Target, a DUF3791 domain-containing protein from the FCB group: MRDQVLWRKTGRIVAMLADHLNIDVERALDILYNSHTYALLSNPDSGLQLQSDQYILADLLQELDV

Starting nanobody (VHH), numbered sequentially along the chain: QVQLQESGGGLVQAGGSLRLSCAASGRTDSILFVAWFRQTPGKEREFVAAIIWRGSSTLYADSVKGRLTISRGNAKNTVSLQMNVLKPDDTAVYYCAALGIGPAGDSDYWGQGTQVTVSS

Backbone model:
Amino acid sequence: MRDQVLWRKTGRIVAMLADHLNIDVERALDILYNSHTYALLSNPDSGLQLQSDQYILADLLQELDV
Amino acid sequence: QVQLQESGGGLVQAGGSLRLSCAASGRTDSILFVAWFRQTPGKEREFVAAIIWRGSSTLYADSVKGRLTISRGNAKNTVSLQMNVLKPDDTAVYYCAALGIGPAGDSDYWGQGTQVTVSS
């Protein structure tokens, strides 16, 4: 169950990031996958996975200084 | 509507290899990811690997890095999972899954699964 939820949330965030930065989804996935935000998102002890997609995207954008 | 059909499962001895294939049909234009999951009885489905549908970027579960490789298949609208140095612990039903992102929100689609059995 947790893996399916994370997979769907990851996909949504990739799409939102790509749209926000006007980049393709492959570039967006690379950015997300290598980010500290994703390290926290994928760690169940962090609690970040319980936040909204918008919250997580905002956290990622702040990390990227954009 | 997306339909997924897995193939390539079977019985194999430990140390052997298998190549699973997933064919997608229907409305595939909204697919973002195609992924492989696996499931043993009494456990939740476990993520194995994913690939961007219209690209080559991949992600892997830590437990499978170096042995399992997701890639585009040779046929149009297919994705493959190359499984090397198979161990009894790899015995599971392997599911192909697709994540679509579209106007109605996100949707996931699942195949019926293909059994992989690794004997000692």

All structures and binding effects reported here were predicted computationally, not measured.

## Trial 1: G55N

In the G55N variant, predicted recognition of the target was far poorer than in the starting design, which remained the parent. Binder Gly55, in CDR2, had only grazed target Glu26, and the variant could not be placed reliably on the target. With so little contact at stake, the loss may reflect a loop that needs glycine's backbone freedom.

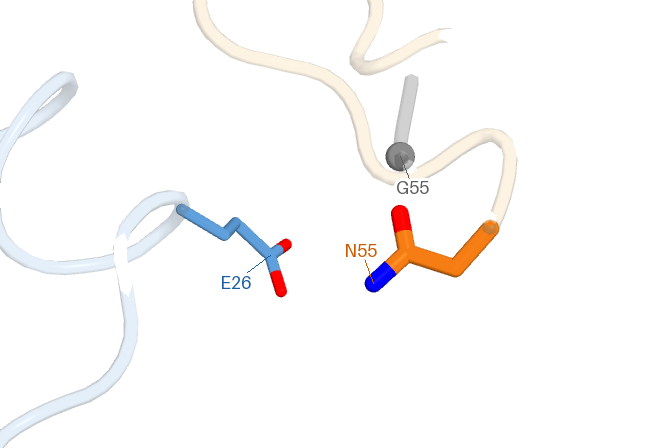
G55N and target Glu26, with the old residue in gray, the new side chain in orange and the target in blue. Only one of the repeated predictions is pictured each time, with dashes for its possible hydrogen bonds; the text counts only contacts that most of the models share.

## Trial 2: G55H

With G55H, the binder was predicted to bind far worse, and the parent was retained. Histidine, like asparagine, left no dependable model of the complex. Similar results from two different side chains suggested that the cost lay in giving up glycine in the loop beside target Glu26.

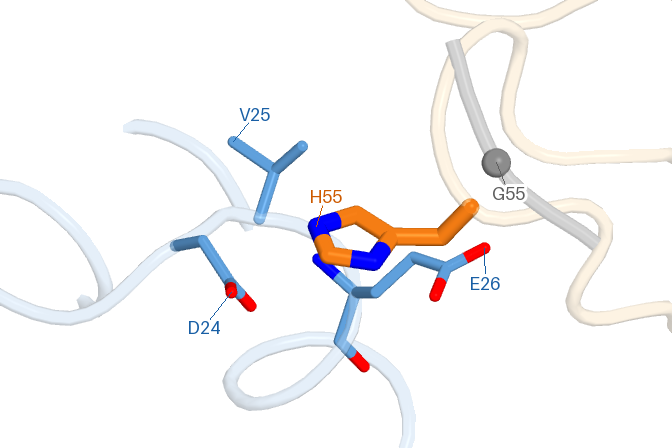
G55H, laid onto the parent's pose, with target Asp24, Val25 and Glu26.

## Trial 3: I52M

Predicted affinity for I52M showed a decline from the parent, and the mutation was dropped. Binder Ile52, in CDR2, had rested against target Val25, Glu26 and Leu29, whereas the variant's binding geometry was uncertain. Methionine is also hydrophobic, but its flexible, unbranched chain may fit this patch less snugly than a branched one.

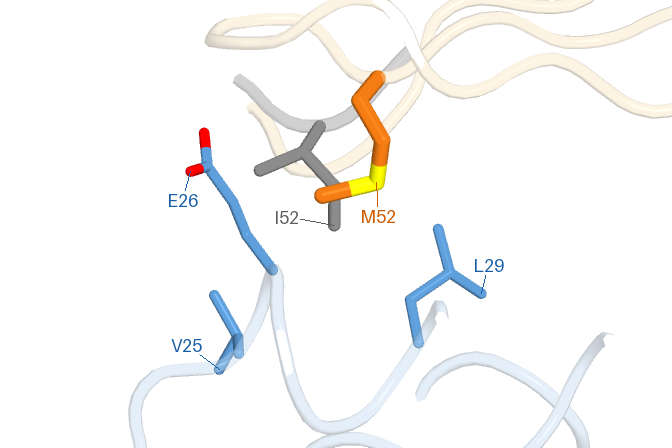
I52M with target Val25, Glu26 and Leu29.

## Trial 4: L99V

Swapped into the parent, L99V severely impaired modelled binding and was not kept. Binder Leu99, in CDR3, had lain against target Trp7, Arg8 and Gly11. No reliable arrangement emerged with valine, which is shorter and branches closer to the backbone, so it probably could not cover the same surface.

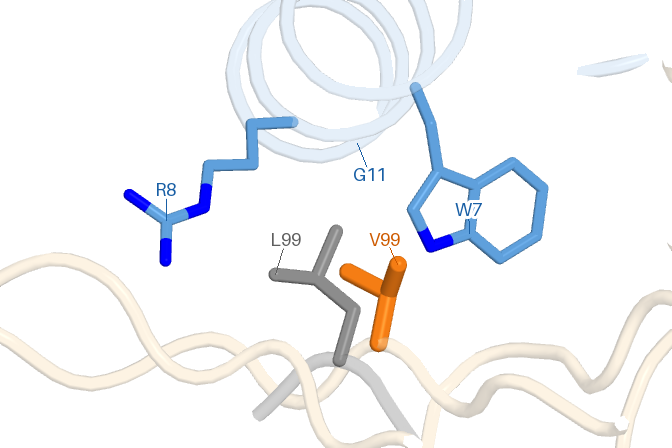
L99V with target Trp7, Arg8 and Gly11.

## Trial 5: A98I

In the A98I variant, computed recognition was poorer than in the parent, which stayed in place. Binder Ala98, in CDR3, had made only marginal contact with target Trp7, and the variant's position on the target was unresolved. The contacts did not explain the decline, although extra bulk might have disturbed the base of the loop.

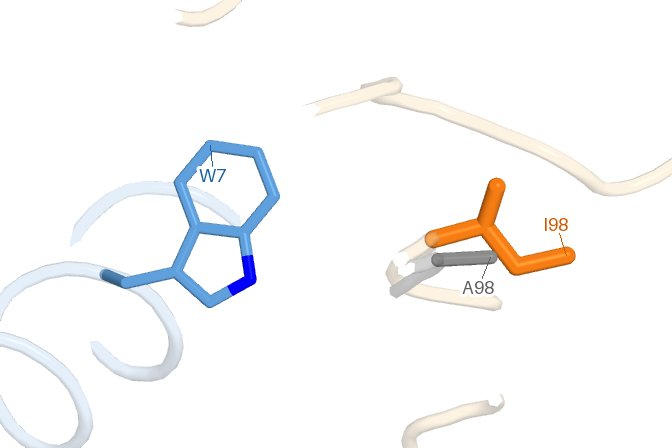
A98I with target Trp7.

## Trial 6: D108G

With D108G, the binder was expected to bind far worse, and the mutation was discarded. Binder Asp108, in CDR3, had both leaned against target Arg8 and formed a salt bridge with it. The variant gave no trustworthy complex. Glycine removes the whole side chain and loosens the backbone, so the effect could not be assigned to the loss of charge in particular.

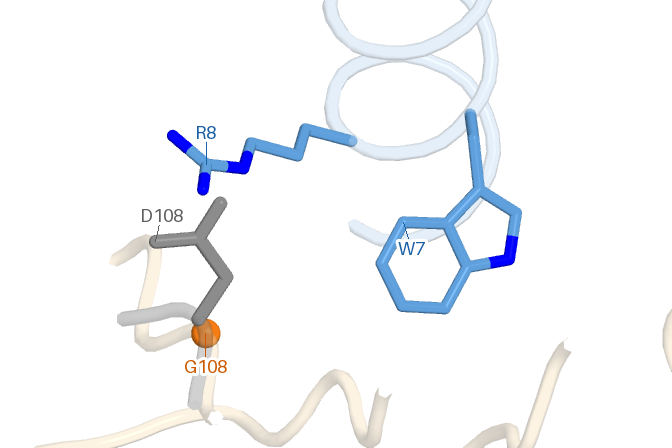
D108G with target Trp7 and Arg8.

## Trial 7: L32F

Predicted affinity for L32F showed an improvement, and this variant became the parent. Binder Leu32, in CDR1, had contacted target Gly11 and Val25. Phenylalanine kept those contacts and extended to target Val14 and Ala15, while neighbouring binder Phe33 gained contact with target Thr10. Glycine and alanine leave a shallow stretch on a helix surface, which the broad aromatic ring plausibly covered more fully than leucine had.

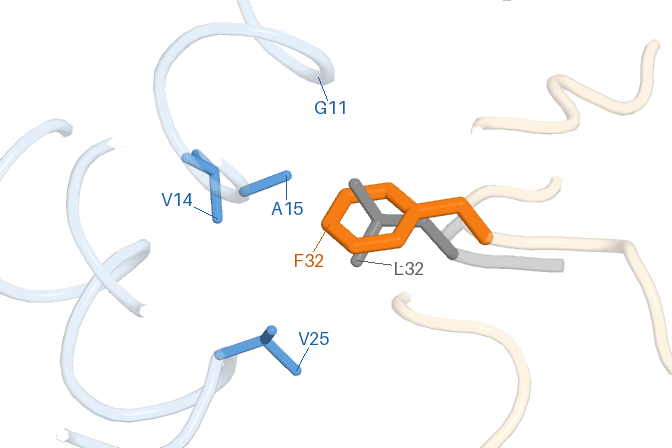
L32F with target Gly11, Val14, Ala15 and Val25.

## Trial 8: A97L

Introduced into the parent, A97L sharply weakened predicted binding and was not carried forward. Binder Ala97, in CDR3, had sat against target Trp7, but leucine made no persistent target contact. Binder Ala35 also lost the tryptophan, while binder Phe47 and Leu59 gained it. Binder Phe33 left target Thr10, and binder Glu44 lost a hydrogen bond to the backbone of target Arg2. The larger side chain appeared to have displaced the tryptophan from the space that alanine left open.

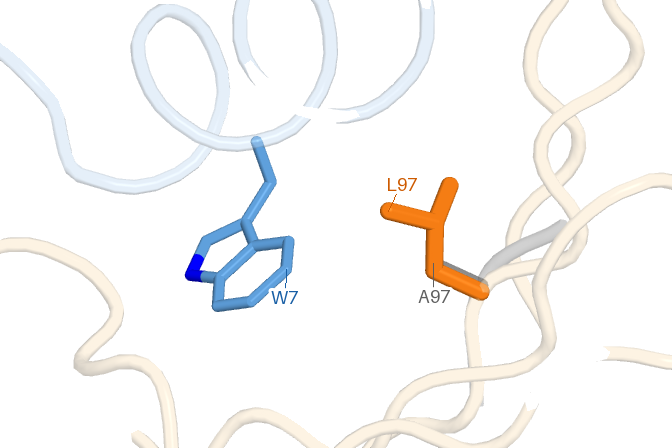
A97L with target Trp7.

## Trial 9: S56K

In the S56K variant, predicted recognition was about equal to that of the parent, so serine was retained. Binder residue 56, in CDR2, formed a hydrogen bond to target Glu26 through its backbone both before and after the mutation. That probably explained the tolerance, since such a bond needs no particular side chain. Lysine formed no salt bridge with the glutamate despite its opposite charge.

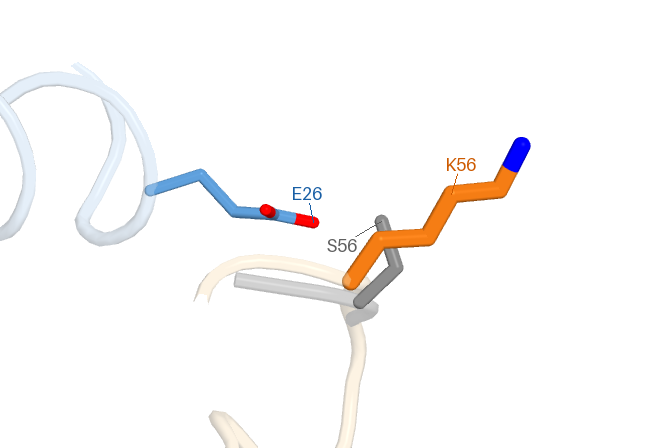
S56K with target Glu26.

## Trial 10: L99F

With L99F, the binder was predicted to bind far worse, leaving the parent unchanged. Phenylalanine touched target Trp7 and Arg8, as leucine did in the parent, but the surroundings shifted. Binder Asp106 lost its salt bridge to target Arg8, binder Ala97 lost target Trp7, and binder Phe33 lost target Thr10. New contacts from binder Phe47 and Ala50 to the tryptophan did not compensate, nor did a hydrogen bond from binder Ser57 to the backbone of target Glu26. Together with L99V, this suggested a site closely matched to leucine's size and shape.

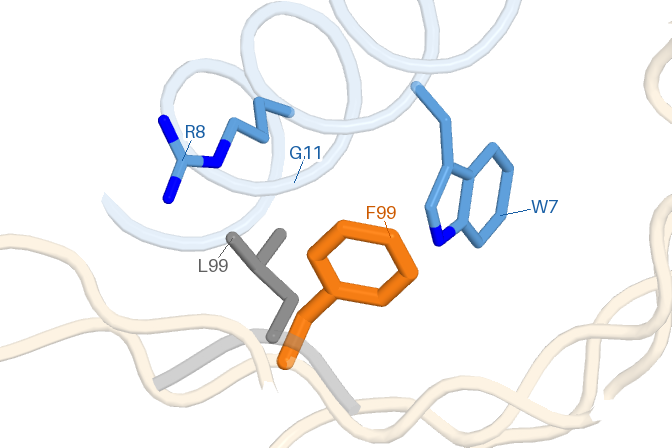
L99F with target Trp7, Arg8 and Gly11.

## Trial 11: A35F

Computed affinity for A35F showed a steep decline from the parent, and the mutation was rejected. Binder residue 35, in CDR1, met target Trp7 as either alanine or phenylalanine. However, the tryptophan lost contact with binder Phe33 and Ala97 and gained binder Phe47 and Leu59, while the hydrogen bond from binder Glu44 to the target backbone disappeared. The resemblance to A97L implied that added bulk had again pushed the indole ring out of its seat.

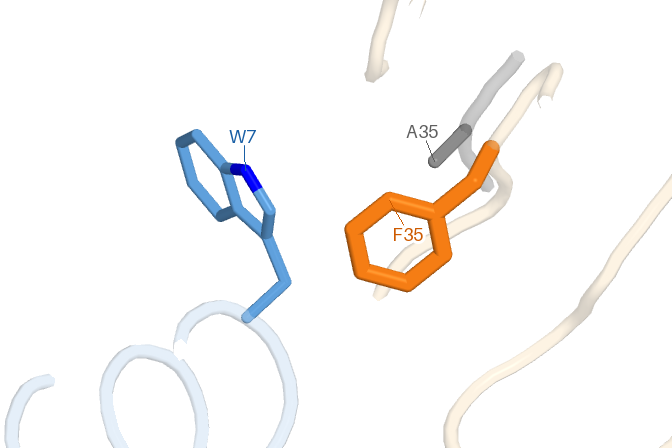
A35F with target Trp7.

## Trial 12: D108I

Swapped into the parent, D108I boosted predicted binding and was carried forward alongside L32F. Isoleucine gave up the salt bridge to target Arg8 but still lay against that residue, and it also reached target Gln4 and Trp7. Binder Phe47 and Ala50 gained contact with the tryptophan and binder Asp106 with the arginine, although binder Phe33 lost target Thr10.

A negative charge was therefore not required at this CDR3 position. Considered with D108G, the result suggested that filling the space beside the target helix mattered more, and that a nonpolar side chain suited the indole and the aliphatic stem of the arginine.

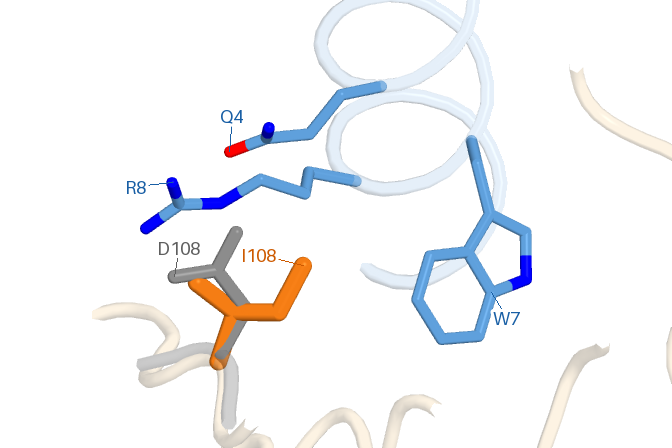
D108I with target Gln4, Trp7 and Arg8.

## Trial 13: V34I+A35V

In the V34I+A35V variant, modelled recognition was poorer than in the parent, and neither mutation was kept. In the binder's CDR1, Val34 had been at the fringe of target Trp7 and Ala35 directly against it, but neither replacement held a stable target contact. Binder Ala97, Leu99 and Ile108 all lost the tryptophan, while binder Leu59 gained it. Crowding at position 35 would agree with A35F, though the effects of the two mutations were not separated.

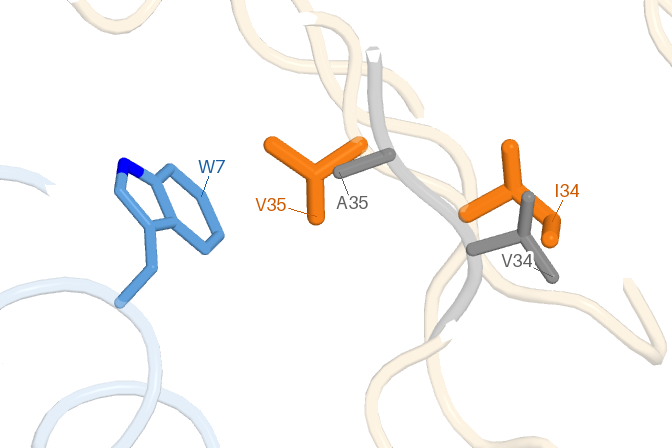
V34I+A35V with target Trp7.

## Trial 14: L99P+S107I

With L99P+S107I, the binder was expected to bind far worse, and the parent stood. In the binder's CDR3, Leu99 had contacted target Trp7 and Arg8, while Ser107 had only brushed the arginine. The variant could not be positioned with any certainty. Proline removes leucine's reach and constrains the backbone, making it a likely cause at an already sensitive position, but S107I may also have contributed.

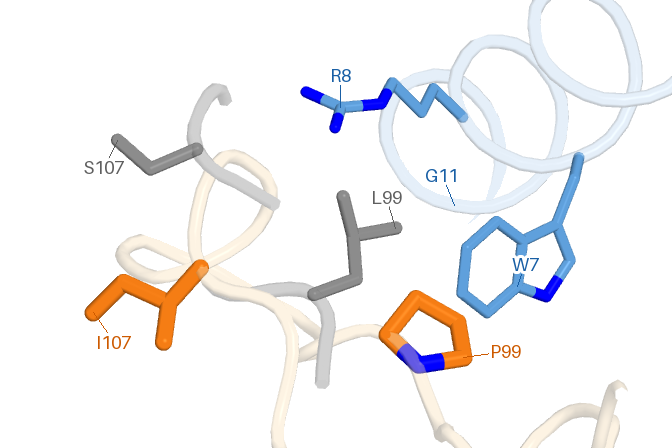
L99P+S107I with target Trp7, Arg8 and Gly11.

## Trial 15: G55Y+S57V

Predicted affinity for G55Y+S57V fell far below that of the parent, and the pair was dropped. Binder Tyr55 reached target Val25 and Glu26, and binder Val57 still touched the glutamate, but the backbone and side-chain hydrogen bonds that Ser57 had made to it were gone. Binder Ser56 lost its backbone bond to the same residue, binder Ile52 lost contact with it, and binder Ala50 left target Trp7. The added surface apparently could not replace the polar network around the glutamate. Either mutation could have disrupted that network.

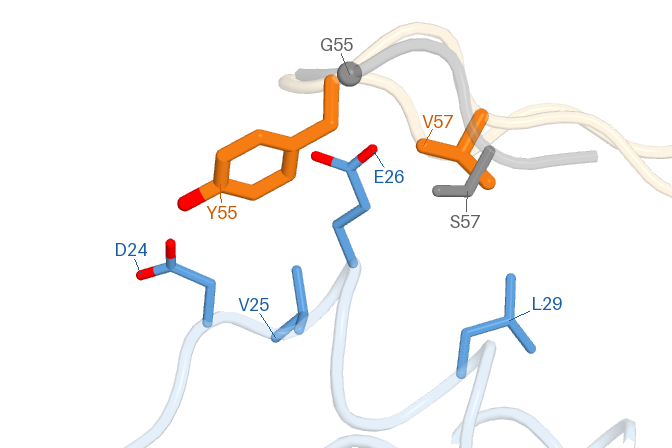
G55Y+S57V with target Asp24, Val25, Glu26 and Leu29.

## Trial 16: F33I

Placed in the parent, F33I greatly impaired computed binding and was not adopted. Binder Phe33, in CDR1, had spanned target Trp7, Gly11 and Leu29, whereas isoleucine reached only the tryptophan. Binder Ala50 also lost the tryptophan, and binder Ser57 lost its backbone and side-chain hydrogen bonds to target Glu26. These wider changes suggested that isoleucine, which branches next to the backbone, had disturbed the seating of the adjacent CDR2.

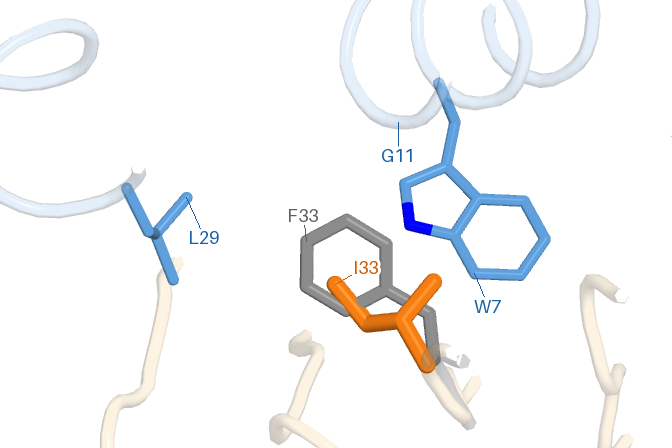
F33I with target Trp7, Gly11 and Leu29.

## Trial 17: F33M+I52L

In the F33M+I52L variant, predicted recognition was improved over the parent, and both mutations were carried forward. Binder Met33 contacted only target Trp7, while binder Leu52 preserved isoleucine's contacts with target Val25, Glu26 and Leu29. Binder Ser57 gained contact with target Leu29 and lost its side-chain hydrogen bond to target Glu26, but kept the backbone one.

Methionine gave up the same direct contacts as isoleucine had at position 33, so their loss alone was unlikely to explain F33I. An unbranched chain there may have fitted well beside leucine at 52. The contacts did not clearly account for the gain, however, and neither mutation was tested alone.

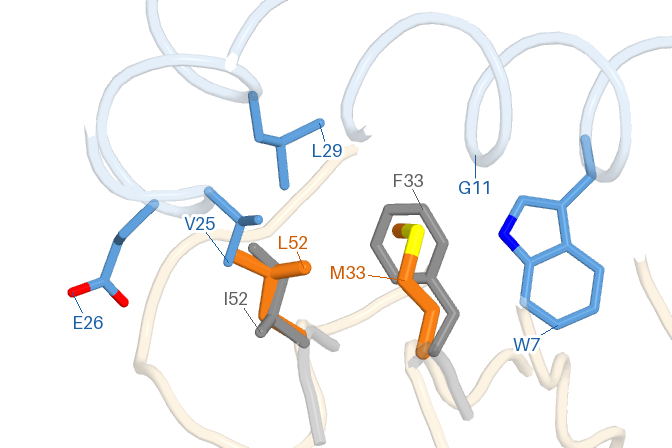
F33M+I52L with target Trp7, Gly11, Val25, Glu26 and Leu29.

## Trial 18: V34M+A35R

With V34M+A35R, the binder was predicted to bind far worse, and the parent was kept. Binder Ala35 had lain against target Trp7, with binder Val34 only skirting it, and no credible complex was obtained for the variant. A long, charged arginine would be expected to fit poorly in the tight space beside the indole. This agreed with the other enlargements of position 35, although a role for V34M was not excluded.

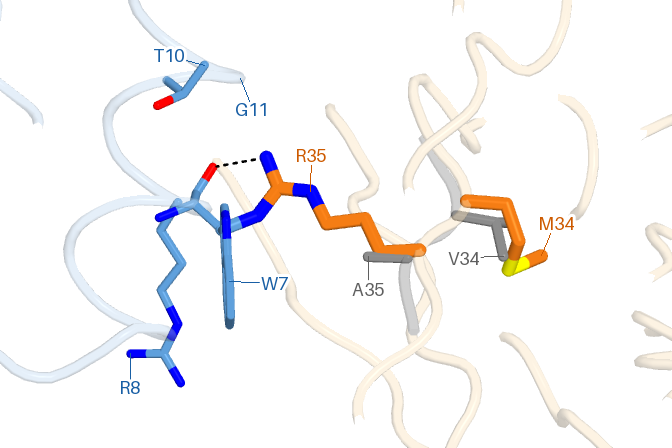
V34M+A35R with target Trp7, Arg8, Thr10 and Gly11.

## Trial 19: T28I

Predicted affinity for T28I showed no appreciable departure from the parent, and the mutation was not retained. Binder residue 28, in CDR1, had no consistent contact with the target as either threonine or isoleucine. The added hydrophobic surface presumably lay too far from the interface to matter.

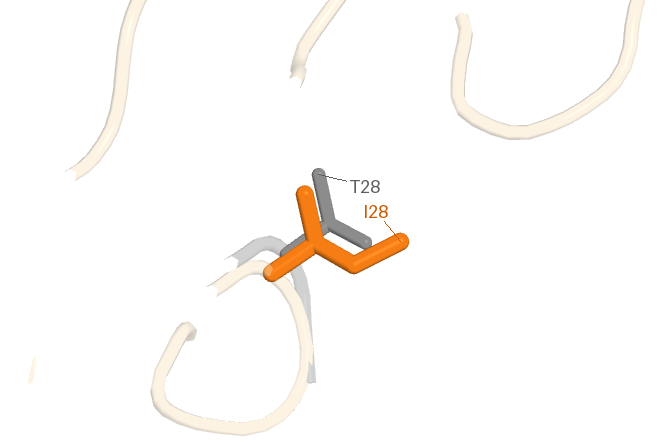
T28I, with no target residue close enough to be drawn.

## Final design and target preferences

The best design came from trial 17 and carried L32F+F33M+I52L+D108I. It was predicted to bind far better than the starting nanobody, and its interface was modelled with confidence.

Final sequence: QVQLQESGGGLVQAGGSLRLSCAASGRTDSIFMVAWFRQTPGKEREFVAAILWRGSSTLYADSVKGRLTISRGNAKNTVSLQMNVLKPDDTAVYYCAALGIGPAGDSIYWGQGTQVTVSS

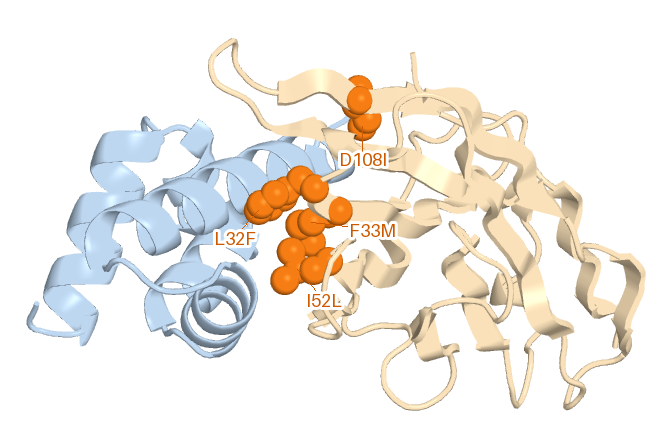
The final complex, with the target in pale blue, the binder in pale orange and the side chains that differ from the start as orange spheres.

Overall, the predictions favored a binder that enclosed target Trp7 in a nonpolar pocket without crowding it. Binder Met33, Phe37, Phe47, Ala50, Leu99 and Ile108 surrounded this residue, while Ala35 and Ala97 appeared to leave the room it needed. Leucine was preferred at 99 over both smaller and larger replacements. At 108, isoleucine was favored over a salt-bridging aspartate, with binder Asp106 still pairing with target Arg8 and Arg12. An aromatic ring at binder position 32 suited the patch formed by target Gly11, Val14, Ala15 and Val25.

Around target Val25, Glu26 and Leu29, the predictions favored a branched hydrophobic residue at binder position 52, best as leucine paired with Met33. They also favored a CDR2 loop that retained Gly55 and offered backbone hydrogen bonds to the glutamate from positions 56 and 57. Lysine at 56 and isoleucine at 28 brought no predicted benefit. The binder changes they disfavored were added bulk at 35, 97 or 98, replacement of Gly55 or Leu99, isoleucine at 33, methionine at 52 and glycine at 108.